The target is protease synthase and sporulation protein PAI 2 from Hydrogenophaga, and the chain used here may be only one domain of it. The binder is a nanobody of 112 residues. Both the structures and the binding effects described here are computed predictions; none of them has been measured in a laboratory.

Target sequence: MYVPPHHRFDDRAAQLDLIDAHPLGTWVCLGADGLTASHRPFVLDRNRGNHGTLSVRIDPDDAGARAVPAGAPSLIVFHGPQAYISPGWYPGKAEHGRVVPTWNYVVVHAHGAVRWTADGAGIEIAIQRLEGKLKASQDEARADREGTVVGLTASGSEAARTMAALVQHALNTSPH

Starting nanobody: EVQLVESGGGLVQAGGSLRLSCVASGIFFYFKKLAWYRQPPGNERDWVATIKVLGTDYADSVKGRFTVSRDNAKNTLYLQMNSLEPEDTATYYCWDRSYNIWGQGTLVTVSS

Residues are numbered sequentially along each chain shown, not by an antibody numbering scheme.

The site on the target is built mainly from helices, with strands and loops at its edges. It mixes three kinds of chemistry. Target residues Asp11, Asp17 and Asp20 supply negative charge. Phe9, Ala13, Ala14, Leu18, Ala21, Pro81, Val106, Leu134 and Leu166 offer nonpolar surface. Arg46, His22 and His169 add positive or polar groups.

The starting nanobody meets this site mostly through its first and third binding loops, CDR1 and CDR3. In CDR1, Phe28, Tyr30 and Phe31 lie against the nonpolar patches, while the backbone of Ile27 hydrogen-bonds to target His169. In CDR3, Arg97 forms a salt bridge with Asp20, Ser98 hydrogen-bonds to Asp17 and Arg46, and Tyr99 hydrogen-bonds to Asp11 and lies against Ala13. Val53 in CDR2 touches Ala21. This design is the first baseline.

## Candidate 1: position 26

The mutation is asparagine in place of Gly26, at the start of CDR1. Predicted affinity is about the same, so the baseline stays. Gly26 has only a marginal contact with target His169, and Asn26 has no steady one. Elsewhere, binder Lys32 gains a salt bridge with Asp17 while Arg97 loses its own with Asp20. One charge pair replacing another may explain the even result.

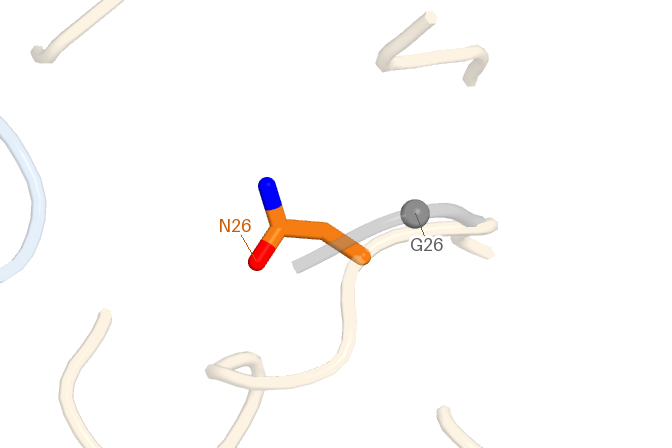
Asparagine in place of Gly26, with the old side chain gray and the new one orange; no target residue is close enough to be drawn in blue. Dashes in these pictures mark polar contacts in a single prediction; some don't hold up in repeat predictions, and the text doesn't count them.

## Candidate 2: positions 97 and 99

Two CDR3 mutations come together: threonine in place of Arg97 and lysine in place of Tyr99. The pair is expected to reduce affinity, and the baseline is kept. Arg97 pairs with target Asp20, although it also sits near the like-charged Arg46; Tyr99 bonds to Asp11 and lies against Ala13. The model does not place either new side chain reliably, so their contacts cannot be read. Threonine cannot form a salt bridge and lysine has no aromatic ring, but the loss cannot be divided between them.

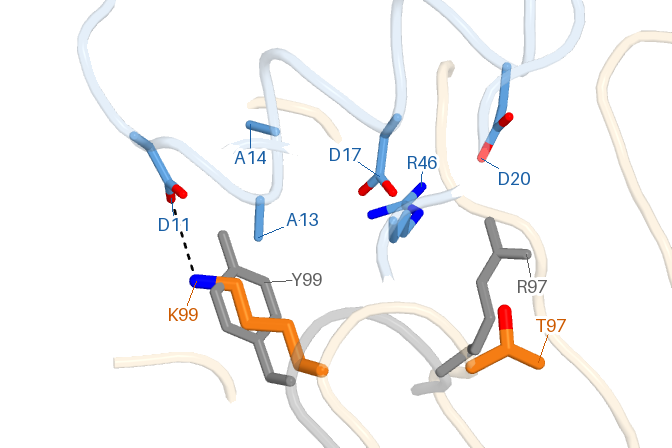
Threonine in place of Arg97 and lysine in place of Tyr99, with target residues Asp11, Ala13, Ala14, Asp17, Asp20 and Arg46.

## Candidate 3: positions 27 and 99

Here methionine takes the place of Ile27 in CDR1, and phenylalanine the place of Tyr99 in CDR3. Predicted affinity is lower, and the baseline does not change. Ile27 reaches target His169 through its backbone, whereas Tyr99 bonds to Asp11. Neither replacement has a dependable modelled position. Phenylalanine keeps the ring but lacks the hydroxyl, so a lost hydrogen bond to Asp11 is a plausible cause, though methionine may contribute.

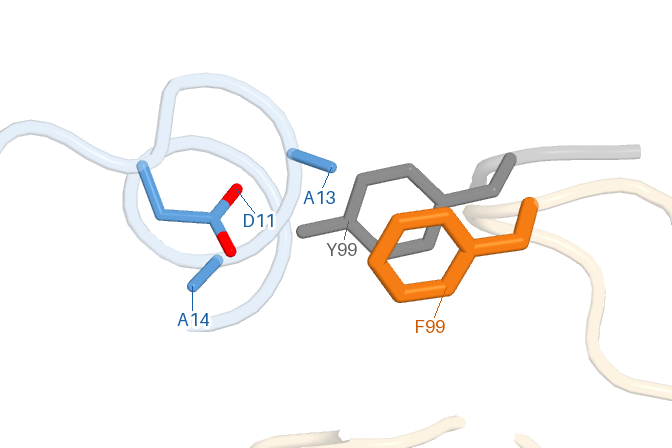
Phenylalanine in place of Tyr99, with target residues Asp11, Ala13 and Ala14.

## Candidate 4: positions 27 and 28

This candidate carries threonine in place of Ile27 and isoleucine in place of Phe28, neighbors in CDR1. Together they are expected to enhance affinity, and the design becomes the new baseline. Thr27 keeps the backbone hydrogen bond to target His169. At position 28, contact with Phe9 survives, contacts with Ala14 and Leu134 go, and His169 is newly touched. Lys32 now pairs with Asp17, Leu54 meets Pro23, and Arg97 leaves both Asp20 and Arg46. A smaller nonpolar residue evidently can serve at position 28, but the gain belongs to the pair.

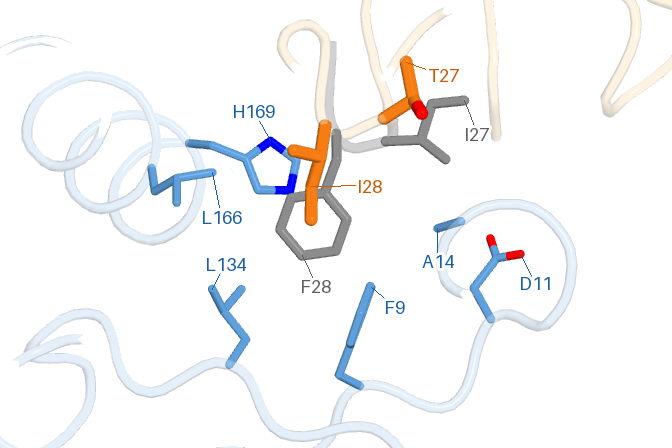
Threonine in place of Ile27 and isoleucine in place of Phe28, with target residues Phe9, Asp11, Ala14, Leu134, Leu166 and His169.

## Candidate 5: position 98

A single CDR3 mutation puts asparagine in place of Ser98. It is expected to reduce affinity, leaving the baseline as it is. Ser98 hydrogen-bonds to both Asp17 and Arg46 of the target; Asn98 only rests against Arg46. Leu54 also loses its contact with Pro23. Asparagine is polar too, so polarity alone does not seem to be enough here; its larger size may suit the spot less well.

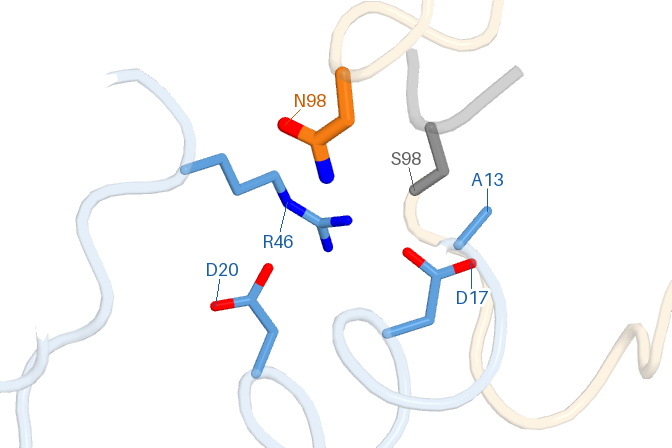
Asparagine in place of Ser98, with target residues Ala13, Asp17, Asp20 and Arg46.

## Candidate 6: position 26 again

Asparagine in place of Gly26 returns, now on the improved baseline. Predicted affinity again shows no real change, and the baseline stands. Gly26 has no steady target contact, and Asn26 makes only a faint one with His169. So slight a contact fits the neutral outcome.

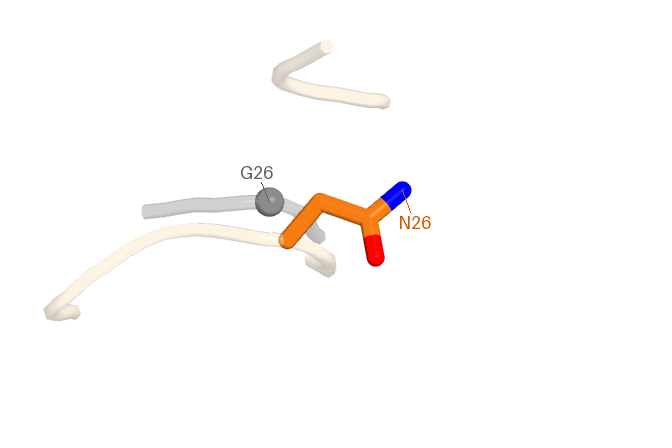
Asparagine in place of Gly26; no target residue is close enough to be drawn.

## Candidate 7: positions 27, 30 and 98

Three mutations arrive at once: histidine in place of Thr27, arginine in place of Tyr30 and isoleucine in place of Ser98. Predicted affinity is much lower, and the baseline is retained. Before the change, the backbone of Thr27 bonds to target His169, Tyr30 bonds to His22 and lies against Pro81 and Thr162, and Ser98 bonds to Asp17 and Arg46. None of the three new side chains is placed with confidence. Isoleucine's side chain cannot hydrogen-bond and arginine lacks tyrosine's ring, both likely handicaps, but their shares remain unknown.

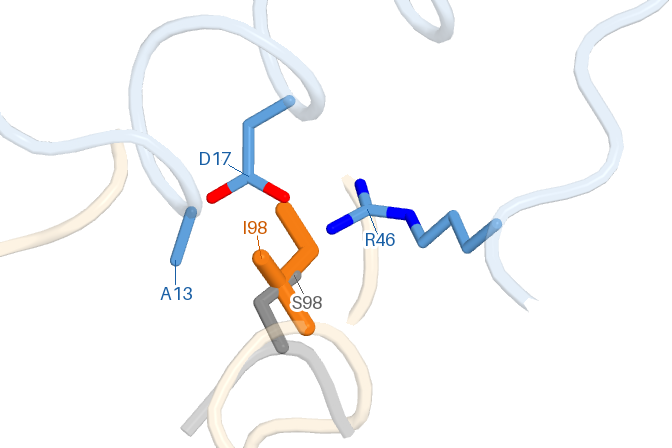
Isoleucine in place of Ser98, with target residues Ala13, Asp17 and Arg46.

## Candidate 8: positions 26 and 31

Asparagine in place of Gly26 is joined by leucine in place of Phe31, also in CDR1. The combination is expected to reduce affinity and is not carried forward. Phe31 touches target residues Asp17, Leu18, His22, Pro81 and Val106; Leu31 keeps only Asp17 and Leu18. Tyr30 gains contact with Leu166. Since asparagine at 26 is neutral by itself on this same baseline, the smaller side chain at 31 is the likelier source of the loss.

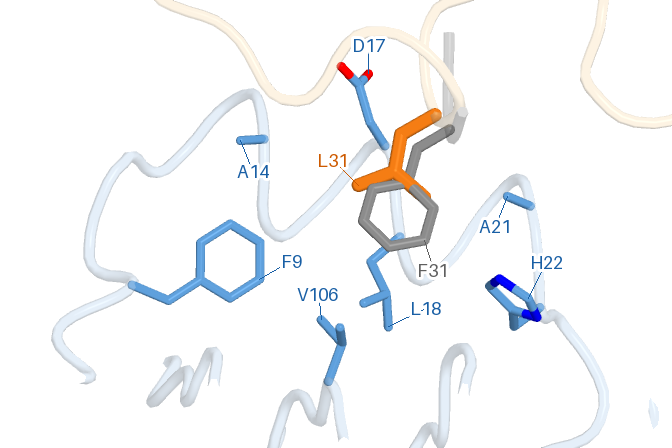
Leucine in place of Phe31, with target residues Phe9, Ala14, Asp17, Leu18, Ala21, His22 and Val106.

## Candidate 9: position 33

One CDR1 mutation places glutamine in place of Lys33. Predicted affinity is higher, and this design becomes the baseline. Lys33 has no steady contact with the target, while Gln33 hydrogen-bonds to Asp20. An uncharged polar side chain can bond to an acidic residue, and that new contact probably accounts for the gain.

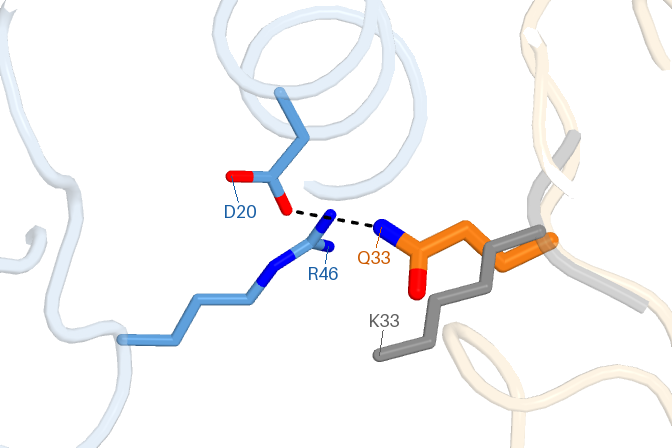
Glutamine in place of Lys33, with target residues Asp20 and Arg46.

## Candidate 10: position 30

Phenylalanine in place of Tyr30 removes a single hydroxyl group from CDR1. The effect is large: the mutation is expected to reduce affinity strongly, so the baseline holds. Tyr30 hydrogen-bonds to target His22 and lies against His22, Pro81 and Thr162. Phe30 keeps Pro81 and Thr162 but loses His22 altogether, and Gln33 loses its bond to Asp20. The missing hydroxyl is the likely root of the damage.

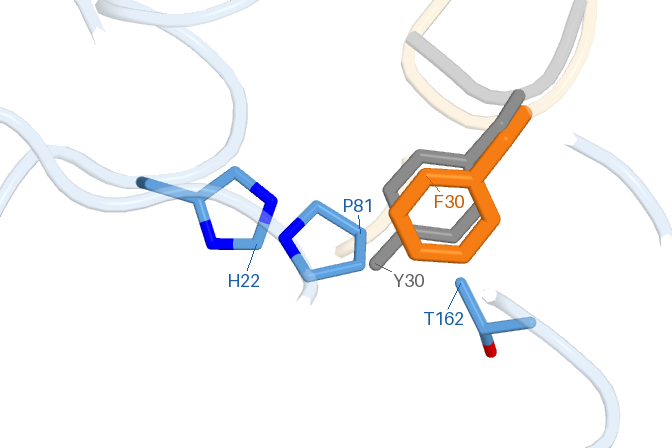
Phenylalanine in place of Tyr30, with target residues His22, Pro81 and Thr162.

## Candidate 11: positions 31 and 98

The two mutations are tyrosine in place of Phe31 and valine in place of Ser98. Much lower predicted affinity follows, and the baseline remains. Phe31 lies in a largely nonpolar part of the site, against Leu18, Pro81 and Val106 among others, while Ser98 bonds to Asp17 and Arg46. Neither new side chain is reliably positioned. Valine's side chain cannot replace serine's hydrogen bonds, which may matter, but the pair hides each mutation's own effect.

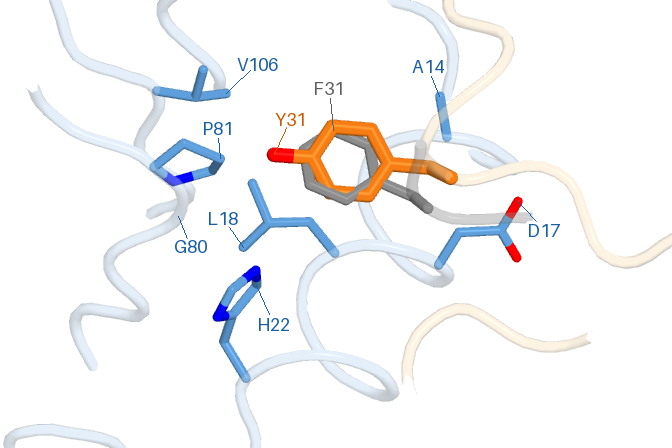
Tyrosine in place of Phe31, with target residues Ala14, Asp17, Leu18, His22, Gly80, Pro81 and Val106.

## Candidate 12: positions 31, 98 and 99

Tyrosine in place of Phe31 appears again, with glycine in place of Ser98 and histidine in place of Tyr99. This trio is expected to reduce affinity, and the baseline is unchanged. Tyr31 keeps all of Phe31's contacts and adds Ala21, and His99 preserves the bond to Asp11 and the contact with Ala13. Gly98, however, makes only faint contacts where serine bonds to Asp17 and Arg46. Tyr30 also loses His22 and Pro81, and binder Asp96 comes near the like-charged Asp17. Glycine's missing side chain is one plausible cause among several.

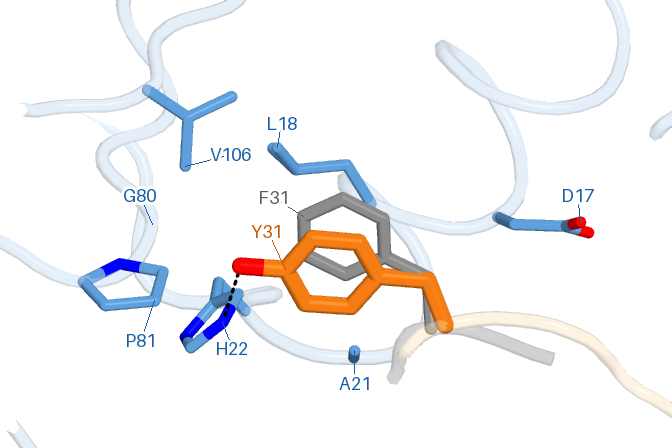
Tyrosine in place of Phe31, with target residues Asp17, Leu18, Ala21, His22, Gly80, Pro81 and Val106.

## Candidate 13: positions 53 and 98

Leucine in place of Val53 in CDR2 is combined with tyrosine in place of Ser98 in CDR3. Predicted affinity is much lower, and the baseline stays. Val53 touches target Ala21, and Ser98 bonds to Asp17 and Arg46. The model gives no trustworthy position for either replacement. Both are bulkier than the residues they replace, so crowding is possible, but the contacts do not settle it.

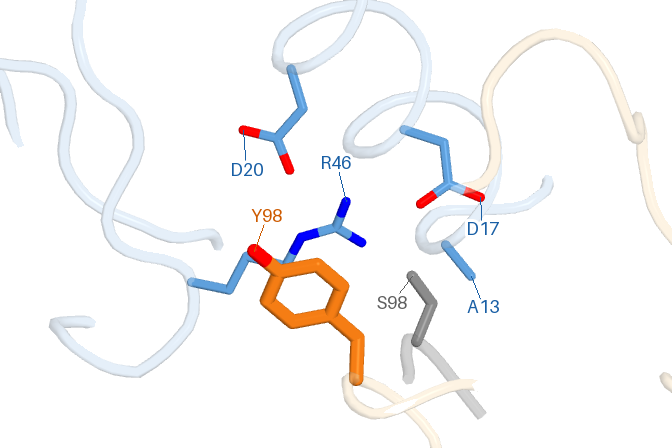
Tyrosine in place of Ser98, with target residues Ala13, Asp17, Asp20 and Arg46.

## Candidate 14: positions 30 and 98

Histidine in place of Tyr30 is paired with lysine in place of Ser98. Together they are expected to reduce affinity severely, and the baseline is kept. The exchange removes Tyr30, with its bond to target His22, and Ser98, with its bonds to Asp17 and Arg46. Neither new side chain can be located with confidence. Lysine would bring positive charge near Arg46, a possible penalty, though the role of histidine cannot be separated from it.

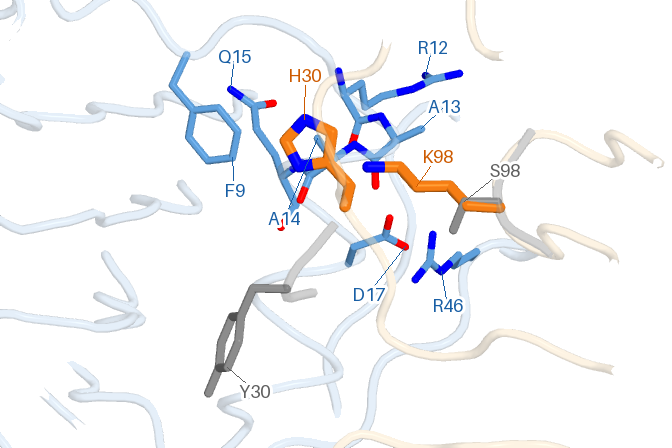
Histidine in place of Tyr30 and lysine in place of Ser98, with target residues Phe9, Arg12, Ala13, Ala14, Gln15, Asp17 and Arg46.

## Candidate 15: positions 26, 31 and 32

Three CDR1 mutations are made together: asparagine in place of Gly26, methionine in place of Phe31 and alanine in place of Lys32. The set is expected to enhance affinity and becomes the new baseline. Met31 gives up His22, Pro81 and Val106 but keeps Asp17 and Leu18 and adds Ala14. Ala32 loses the salt bridge to Asp17, and Asn26 only grazes His169. Meanwhile Thr27 touches His169, and Ile28 reaches Leu134 and Leu166. This added nonpolar contact may outweigh the lost charge pair, but no single mutation can be credited.

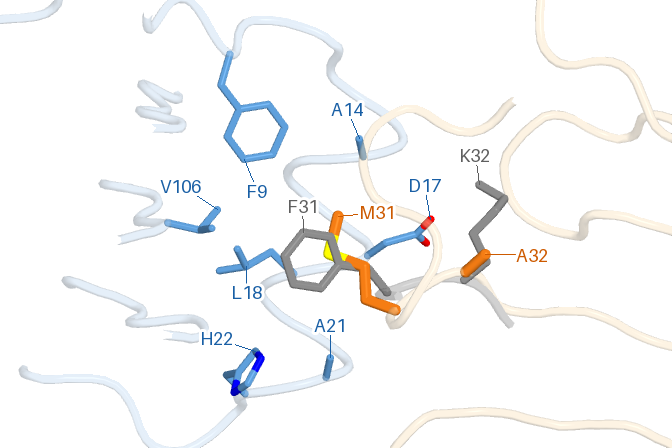
Methionine in place of Phe31 and alanine in place of Lys32, with target residues Phe9, Ala14, Asp17, Leu18, Ala21, His22 and Val106.

## Candidate 16: position 99

Methionine in place of Tyr99 stands alone. Predicted affinity is much lower, so the baseline is not replaced. Tyr99 hydrogen-bonds to target Asp11 and lies against Ala13; Met99 has only a weak contact with Asp11. Methionine has neither a hydroxyl nor a ring, and the lost hydrogen bond is the likely reason.

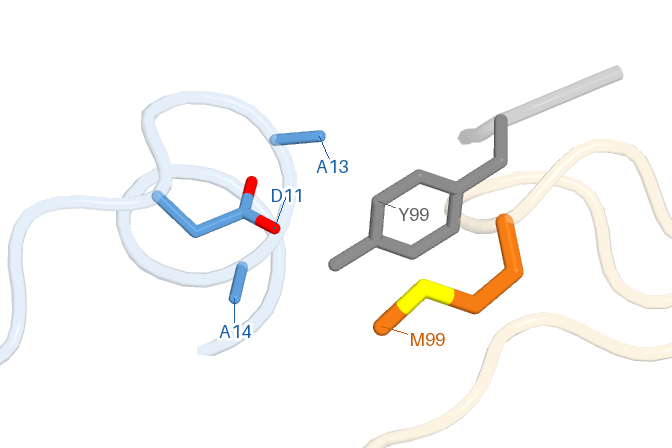
Methionine in place of Tyr99, with target residues Asp11, Ala13 and Ala14.

## Candidate 17: positions 53 and 99

This time isoleucine replaces Val53 and tryptophan replaces Tyr99. The pair is expected to reduce affinity by a large margin, and the baseline remains. Val53 touches target Ala21, and Tyr99 bonds to Asp11. With no reliable position for either new side chain, the contacts do not explain the result. Tryptophan is aromatic but larger than tyrosine, so a ring alone may not be sufficient at 99.

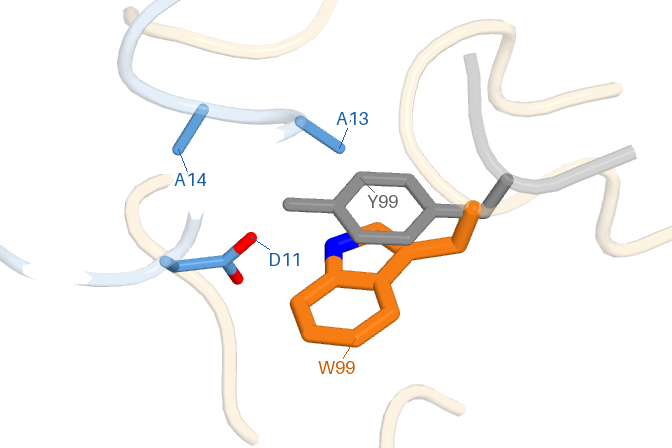
Tryptophan in place of Tyr99, with target residues Asp11, Ala13 and Ala14.

## Candidate 18: positions 54 and 99

The mutations are glycine in place of Leu54 in CDR2 and histidine in place of Tyr99 in CDR3. Predicted affinity is higher, and the design becomes the baseline. His99 retains the hydrogen bond to target Asp11 and the contact with Ala13, as a polar aromatic side chain can. Gly54 gives up Leu54's contact with Pro23. Framework residue Asn75 now hydrogen-bonds to His169, Ser98 also touches Ala13, and Arg97 no longer sits near Arg46, though Thr27 loses His169. These gains may explain the improvement, but the two mutations cannot be separated.

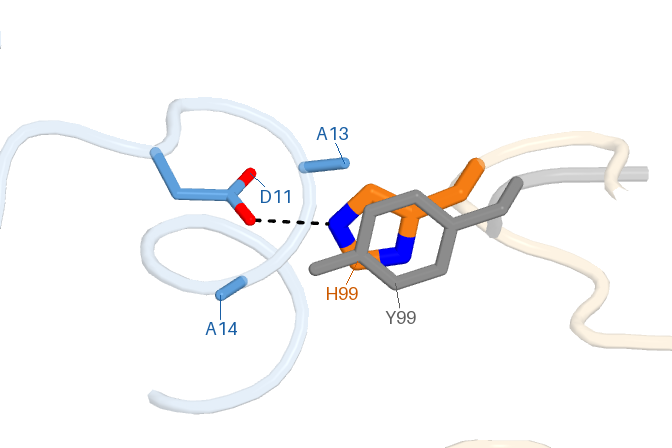
Histidine in place of Tyr99, with target residues Asp11, Ala13 and Ala14.

## The final design

Candidate 18 is the overall best, with a predicted affinity much higher than that of the starting nanobody. It differs from the start at positions 26, 27, 28, 31, 32, 33, 54 and 99.

Final nanobody: EVQLVESGGGLVQAGGSLRLSCVASNTIFYMAQLAWYRQPPGNERDWVATIKVGGTDYADSVKGRFTVSRDNAKNTLYLQMNSLEPEDTATYYCWDRSHNIWGQGTLVTVSS

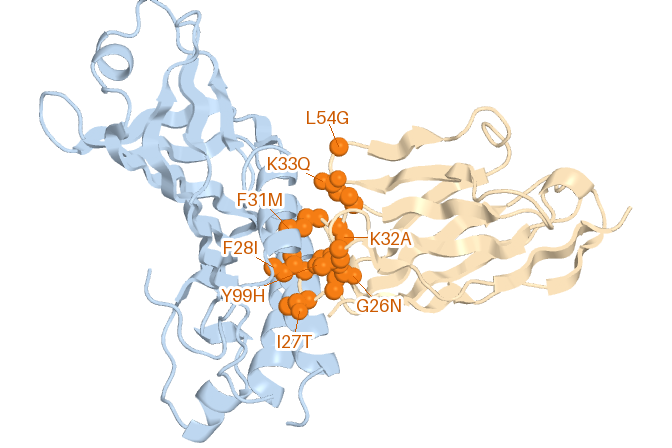
The whole final complex, with the target pale blue, the binder pale orange and the side chains that differ from the start shown as orange spheres.

## What this target wants from a binder

The predictions favor a binder that hydrogen-bonds to the polar residues of the site while laying modest nonpolar side chains between them. Tyrosine at position 30 is the clearest requirement: losing only its hydroxyl costs much predicted affinity, and both other replacements tried there, arginine and histidine, sit in much weaker combinations. Serine at 98 is also favored. Asparagine alone is worse, and every combination that changes this serine is predicted to lose affinity, although those cannot isolate its role.

Position 99 needs a side chain that can bond to target Asp11. Tyrosine and histidine both do so, and histidine belongs to the final design, though it also appears in a weaker combination. Methionine alone is strongly disfavored, and the lysine, phenylalanine and tryptophan combinations all fare worse. At position 33, glutamine is favored on its own for its bond to Asp20.

Nonpolar residues suit positions 28 and 31, where isoleucine and methionine are carried forward, but both arrive alongside other mutations. Leucine at 31 looks unfavorable. Valine at 53 is best left alone for now, since both combinations that enlarge it fare much worse. Asparagine at 26 is neutral by itself, and a salt bridge from position 32 appears dispensable in the right company. What to avoid, above all, is giving up the hydrogen bonds to His22, Asp11, Asp17 and Arg46 for side chains that cannot replace them.